Researcher: The target is a PRC-barrel domain-containing protein from Myxococcota: MKQTSESLRGRTVIGSDGRLIGDITQLVIDDITWRIEAINVKLRKDVATHIGAGWSVFHAATVEIPTSKVQSVGDAVILAMTVDDLRQVLPDVTGPEPAVPLP

The starting minibinder is: SELEEEVTELEGNIALYAEKGDDEGARREASKLEKILSKHPEFAKNVEKLRKLKRALASGDEKRIKRARRIARINFANAAEEVLKRRAAQ

Structure prediction before any mutation:
Amino acid sequence: MKQTSESLRGRTVIGSDGRLIGDITQLVIDDITWRIEAINVKLRKDVATHIGAGWSVFHAATVEIPTSKVQSVGDAVILAMTVDDLRQVLPDVTGPEPAVPLP
Amino acid sequence: SELEEEVTELEGNIALYAEKGDDEGARREASKLEKILSKHPEFAKNVEKLRKLKRALASGDEKRIKRARRIARINFANAAEEVLKRRAAQ
């Protein structure tokens, strides 16, 4: 079924665990193939906090989710990912400690 | 409010500099934001995160720097969009 970018903007995104994740803000298009590669999802505040992405004082975090992780598109967009899976794809600034750099 | 506008401007600038790979610019804006937020105890967690971001951007470690840029973009993208909208309206 064909969708317009405007019809997808604001569409609710739900994880495979049934949890509300957020809303679509933009589509990411590969400008060579003209395929939609990803959706940008503005996270709910509780989801952002849970996965460690609540750095902004007044604005929600936005994550880029590959279209390969979209399970279905209907009244809501269902992901093939749980909320916890989102946590694992986000880099941690402190991360695993690399080998100690020399001065 | 004036606080919200100033915080949004600085957060947005961090993301915009991070997107361009301008780590010094991102660190400068993060320091300005840290100074403002440090006056408010309720934002202590945000201040600690900004300090960690600045350290990562200054680490000299390409992997840590790339992670820091990505974190800045993810977390401040919506602030950056607001900043760009404000600039376009002027």

Modeller: All structures and binding effects here are computed predictions, not measurements.

Researcher: What does mutating the binder's asparagine 46 to tyrosine, asparagine 75 to tryptophan, phenylalanine 76 to aspartate and asparagine 78 to methionine do to binding?

Modeller: Predicted binding weakens greatly, so the starting design remains our reference. The asparagines hydrogen-bond to target Trp55, Ala60 and Thr62, which bulkier replacements may not manage. The mutant has no reliable pose to check.

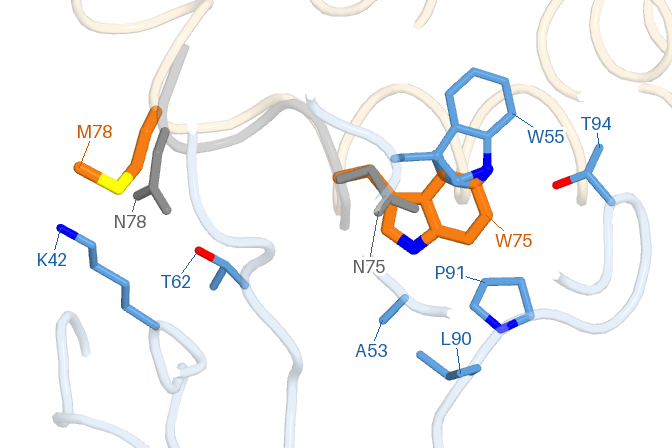
Asparagine 75 to tryptophan and asparagine 78 to methionine near target Trp55 and Thr62, with old side chains gray, new ones orange and target residues blue. In every panel, a dashed line is a polar contact in that particular model; the discussion ignores those that don't recur across predictions.

Researcher: Does changing arginine 64 to isoleucine, isoleucine 74 to asparagine, phenylalanine 76 to threonine and alanine 79 to serine improve binding, or is it a liability?

Modeller: It's a large predicted liability, leaving the binder's placement uncertain. In the reference, Ile74 rests against target Leu90 and Phe76 against target Trp55, so polar replacements plausibly sacrifice hydrophobic packing.

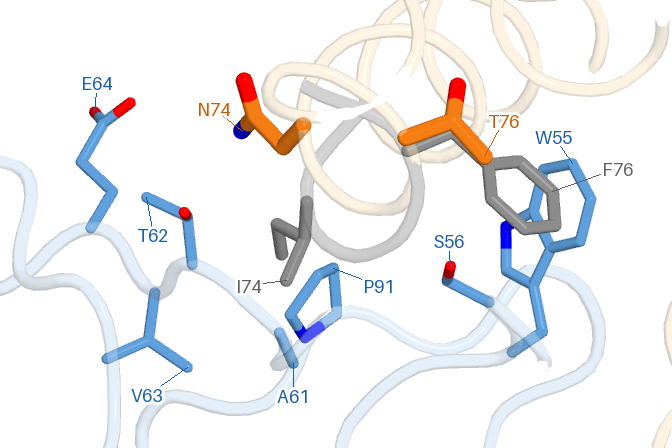
Isoleucine 74 to asparagine and phenylalanine 76 to threonine, near target Trp55 and Thr62.

Researcher: Do asparagine 46 to aspartate, leucine 53 to histidine, asparagine 75 to isoleucine and phenylalanine 76 to leucine bring stronger binding?

Modeller: No, modelled binding weakens sharply, with no dependable pose. All the original residues touch target Trp55, the asparagines bonding to its backbone. Neither aspartate nor isoleucine offers their side-chain hydrogen-bond donor, which may contribute.

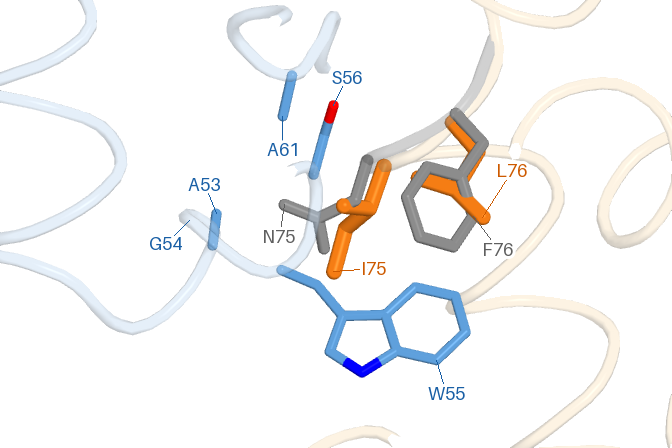
Asparagine 75 to isoleucine and phenylalanine 76 to leucine, beside target Trp55 and Ser56.

Researcher: What happens with glutamate 11 to lysine, leucine 37 to phenylalanine, isoleucine 71 to glutamate and asparagine 78 to glycine?

Modeller: Predicted binding falls steeply, and the new contacts are uncertain. Binder Glu11 hydrogen-bonds to target Ser56 and the Val57 backbone, an acceptor role lysine cannot fill. Charge at binder position 71 probably also suits target Trp55, Pro91 and Val93 poorly.

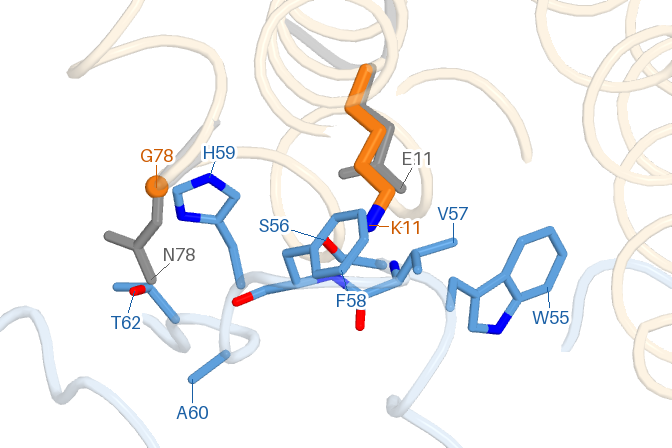
Glutamate 11 to lysine and asparagine 78 to glycine, overlaid on the reference pose near target Ser56 and Thr62.

Researcher: Do glutamate 11 to arginine, lysine 52 to histidine, leucine 53 to tyrosine and phenylalanine 76 to tyrosine help or hurt?

Modeller: They're predicted to hurt badly, and no convincing pose emerges. Binder Glu11 again gives way to a positive residue, and the tyrosines might crowd target Trp55, but these effects can't be separated.

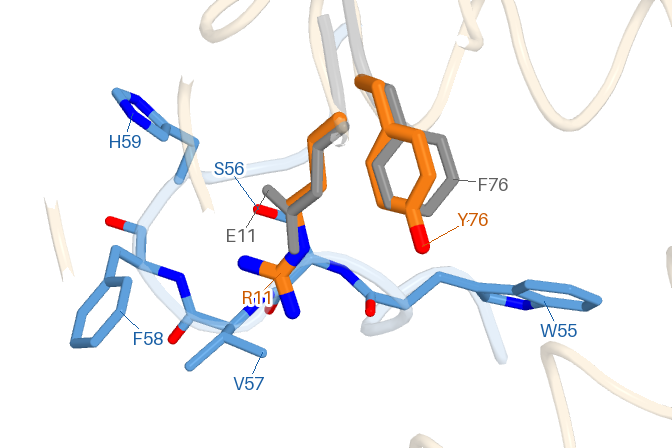
Glutamate 11 to arginine and phenylalanine 76 to tyrosine, overlaid on the reference pose near target Trp55 and Ser56.

Researcher: Is binding stronger with leucine 3 to alanine, leucine 37 to phenylalanine, asparagine 46 to valine and alanine 79 to leucine?

Modeller: No, it's computed to be far weaker, with the pose unresolved. Valine cannot reproduce binder Asn46's bond to the target backbone, and larger residues at 37 and 79 may crowd target Val57 and His59.

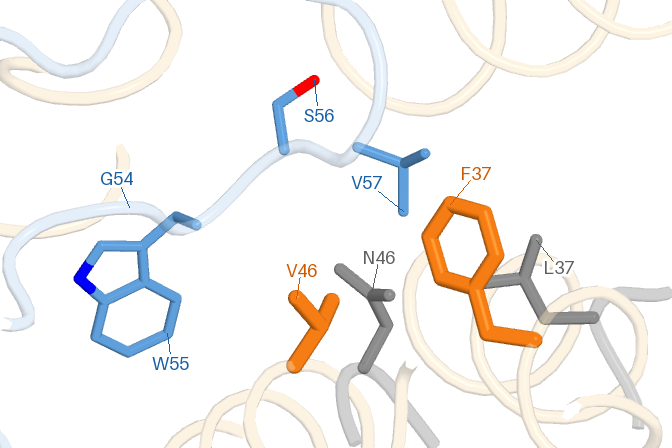
Asparagine 46 to valine and leucine 37 to phenylalanine, near target Trp55 and Val57.

Researcher: What does isoleucine 71 to valine do alone?

Modeller: Nothing notable; predicted binding holds steady, and the reference stays. Valine still reaches target Trp55, Pro91 and Val93. A smaller hydrophobe seems tolerated, although binder Arg70 and Asn75 lose bonds to the target backbone.

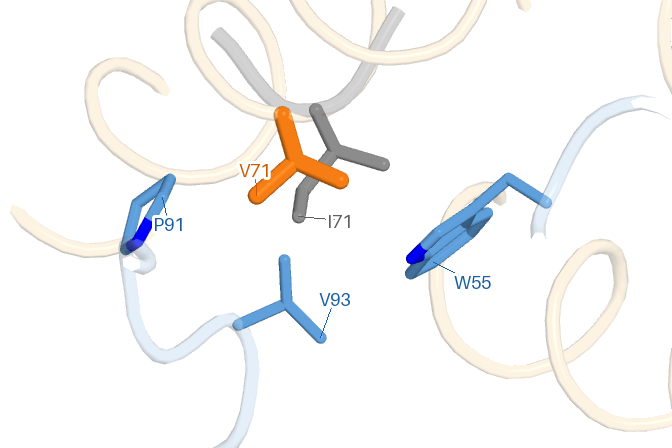
Isoleucine 71 to valine, beside target Trp55, Pro91 and Val93.

Researcher: Is glutamate 4 to glutamine an improvement or a liability?

Modeller: Neither; it's predicted to be neutral and isn't kept. Both residues lie against target Phe58, suggesting the charge is dispensable. Target His59 switches its hydrogen bond from binder Thr8 to Glu82.

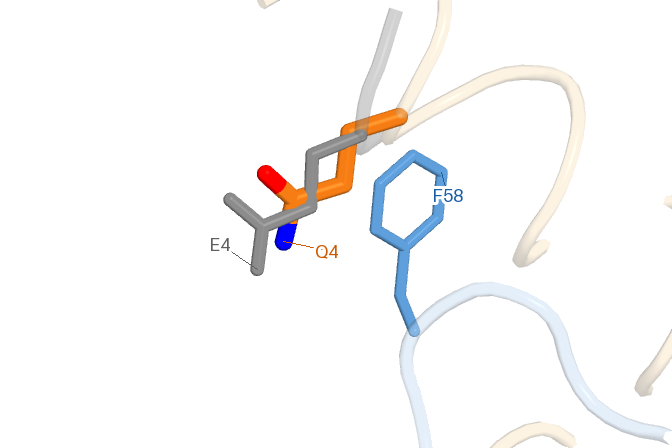
Glutamate 4 to glutamine, beside target Phe58.

Researcher: Does valine 7 to isoleucine bring stronger binding?

Modeller: No; modelled binding about matches the reference, so valine stays. Isoleucine touches the same target residues, Val57 and Phe58, while binder Thr8 loses its bond to target His59.

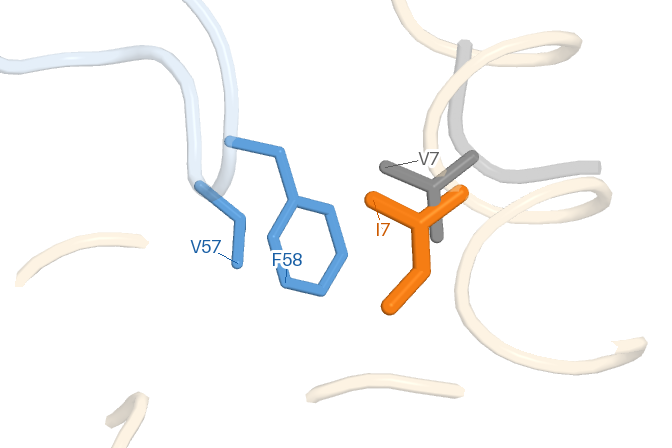
Valine 7 to isoleucine, beside target Val57 and Phe58.

Researcher: What does lysine 49 to glutamine do?

Modeller: It strengthens predicted binding, and this mutant becomes the reference. Both side chains lean on target Trp55, and binder Asn78 gains contact with target Lys42. A neutral amide may suit this spot better, though the contacts don't clearly explain the gain.

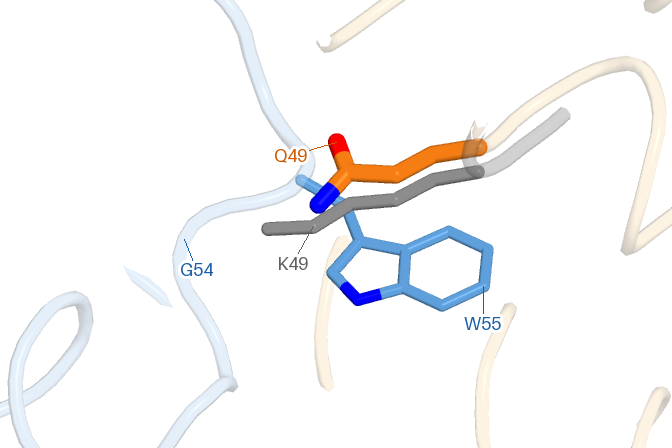
Lysine 49 to glutamine, beside target Gly54 and Trp55.

Researcher: Do glutamate 19 to leucine, arginine 67 to serine, asparagine 75 to alanine and asparagine 78 to proline improve binding or impair it?

Modeller: They severely impair predicted binding. Binder positions 75 and 78 lose their hydrogen bonds to target Trp55, Ala60 and Thr62, and position 67 lets go of target Pro91. Proline may also distort the binder's fourth helix.

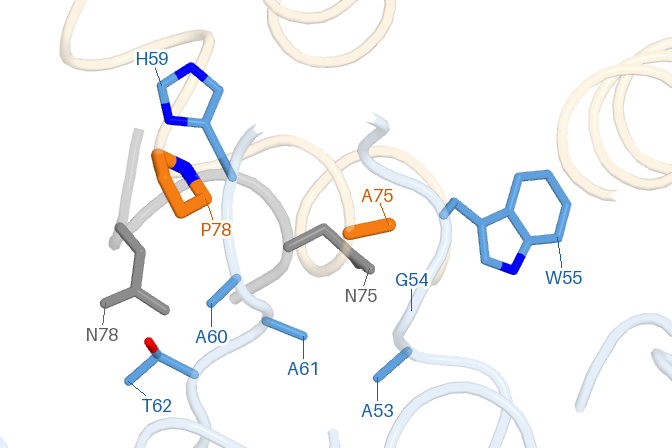
Asparagine 75 to alanine and asparagine 78 to proline, near target Trp55, His59 and Thr62.

Researcher: Do valine 7 to serine, glutamate 11 to serine, arginine 70 to valine and asparagine 78 to threonine outdo the reference?

Modeller: No, predicted binding weakens, and the pose shifts. Neither serine holds target Val57, and bonds to the target backbone at Val89 and Ala60 disappear. Binder Thr78 still bonds to target Thr62, perhaps limiting the damage.

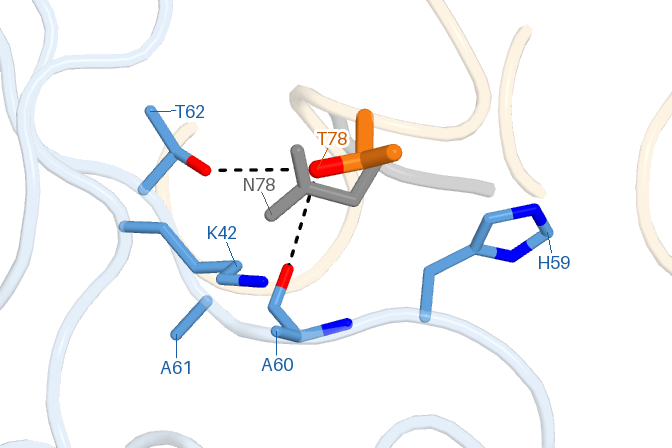
Asparagine 78 to threonine, near target His59, Ala60 and Thr62.

Researcher: What comes of phenylalanine 43 to tyrosine, alanine 68 to tyrosine, isoleucine 71 to valine and isoleucine 74 to leucine?

Modeller: Computed binding strengthens, making this the reference. Binder Tyr68 reaches target Val93, where alanine made no lasting contact. Binder Leu74 meets target Val63 and Leu90, while Tyr43 stays against target Val57. Added hydrophobic coverage may help, but no single mutation can take the credit.

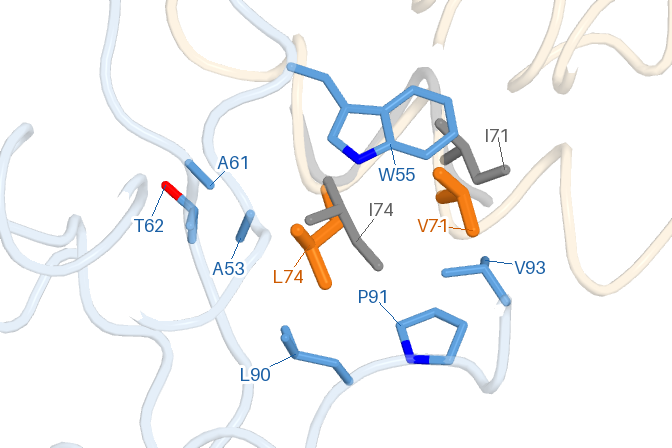
Isoleucine 74 to leucine and isoleucine 71 to valine, near target Trp55, Leu90 and Pro91.

Researcher: Is phenylalanine 76 to leucine a benefit or a liability?

Modeller: A large predicted liability. Leucine still touches target Trp55 and Ser56, but binder Leu74 loses its backbone bond with target Thr62, and Arg70 its bond to target Val89. The aromatic ring may help seat the fourth helix.

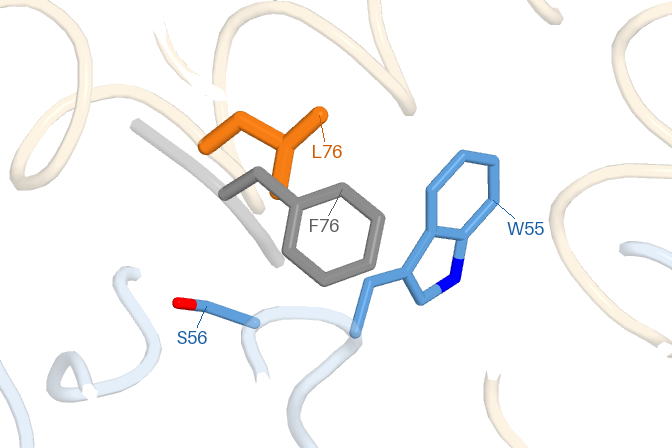
Phenylalanine 76 to leucine, beside target Trp55 and Ser56.

Researcher: Does tyrosine 68 to tryptophan give stronger binding?

Modeller: No, modelled binding weakens greatly. Tryptophan keeps target Val93 and adds Trp55, yet binder Leu74 leaves target Leu90. The larger ring possibly disturbs neighbouring packing, though the contacts hardly explain so large a drop.

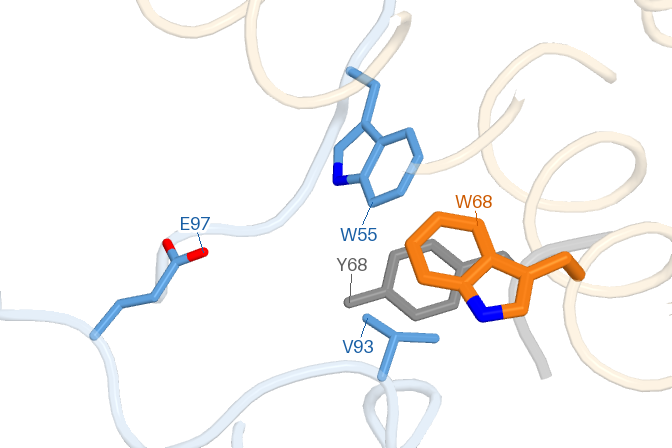
Tyrosine 68 to tryptophan, near target Trp55, Val93 and Glu97.

Researcher: What do valine 7 to lysine, arginine 64 to phenylalanine, leucine 74 to alanine and asparagine 75 to glutamine do?

Modeller: They weaken predicted binding drastically, leaving no trustworthy pose. Possible causes include charge beside target Val57 and Phe58, a lost salt bridge to target Glu97, less bulk against target Leu90 and an overlong amide at binder position 75.

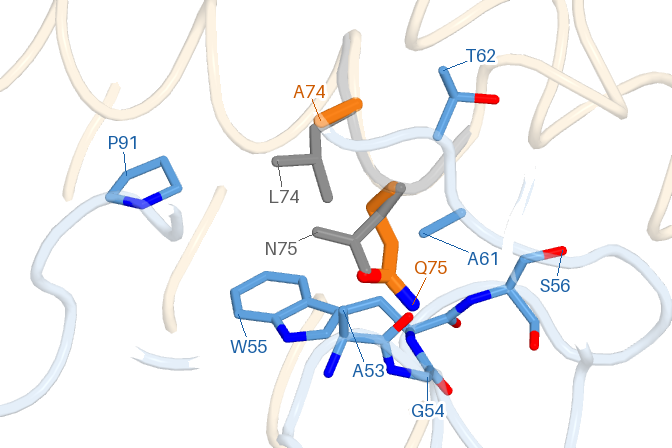
Leucine 74 to alanine and asparagine 75 to glutamine, overlaid on the reference pose near target Trp55 and Thr62.

Researcher: Do lysine 52 to glutamate, aspartate 61 to asparagine, lysine 63 to glutamate and leucine 74 to isoleucine help or hinder?

Modeller: They improve predicted binding and are kept. Binder position 52 trades target Val93 and Glu97 for Trp55. The restored Ile74 keeps its backbone bond and touches target Pro91 instead of Val63. Binder positions 61 and 63 make no persistent target contact, and the source of the gain is unclear.

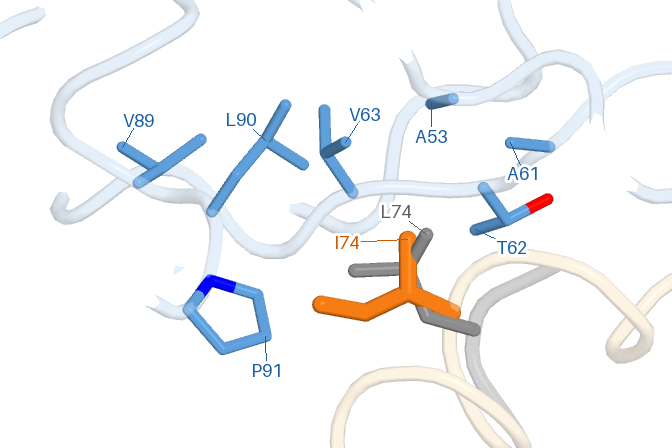
Leucine 74 to isoleucine, near target Thr62, Leu90 and Pro91.

Researcher: Which design is best overall?

Modeller: That last mutant, predicted to bind far better than the start. It carries Tyr43, Gln49, Glu52, Asn61, Glu63, Tyr68 and Val71: SELEEEVTELEGNIALYAEKGDDEGARREASKLEKILSKHPEYAKNVEQLRELKRALASGNEERIKRYRRVARINFANAAEEVLKRRAAQ

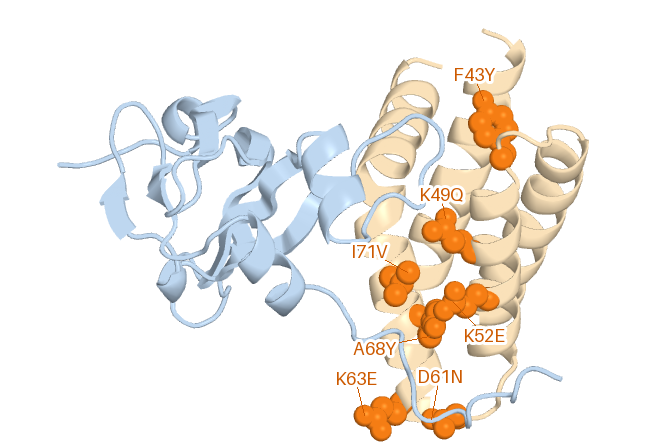
The final complex, with the target pale blue, the binder pale orange and side chains differing from the start as orange spheres.

Researcher: What does this target want from a binder?

Modeller: The predictions favor surrounding target Trp55 with binder Gln49, Glu52, Tyr68, Val71 and Phe76. They favor aliphatic side chains at binder positions 71 and 74, facing target Leu90 and Pro91, and valine or isoleucine at position 7, facing target Val57 and Phe58. They also favor keeping binder Glu11, Asn46, Asn75 and Asn78 to hydrogen-bond with the target loop's backbone, although that evidence comes from combined mutations.

The clearest things to avoid are leucine at 76 and tryptophan at 68. Positive charge at 11 and polar replacements at hydrophobic contacts also look unfavorable, though neither is tested alone.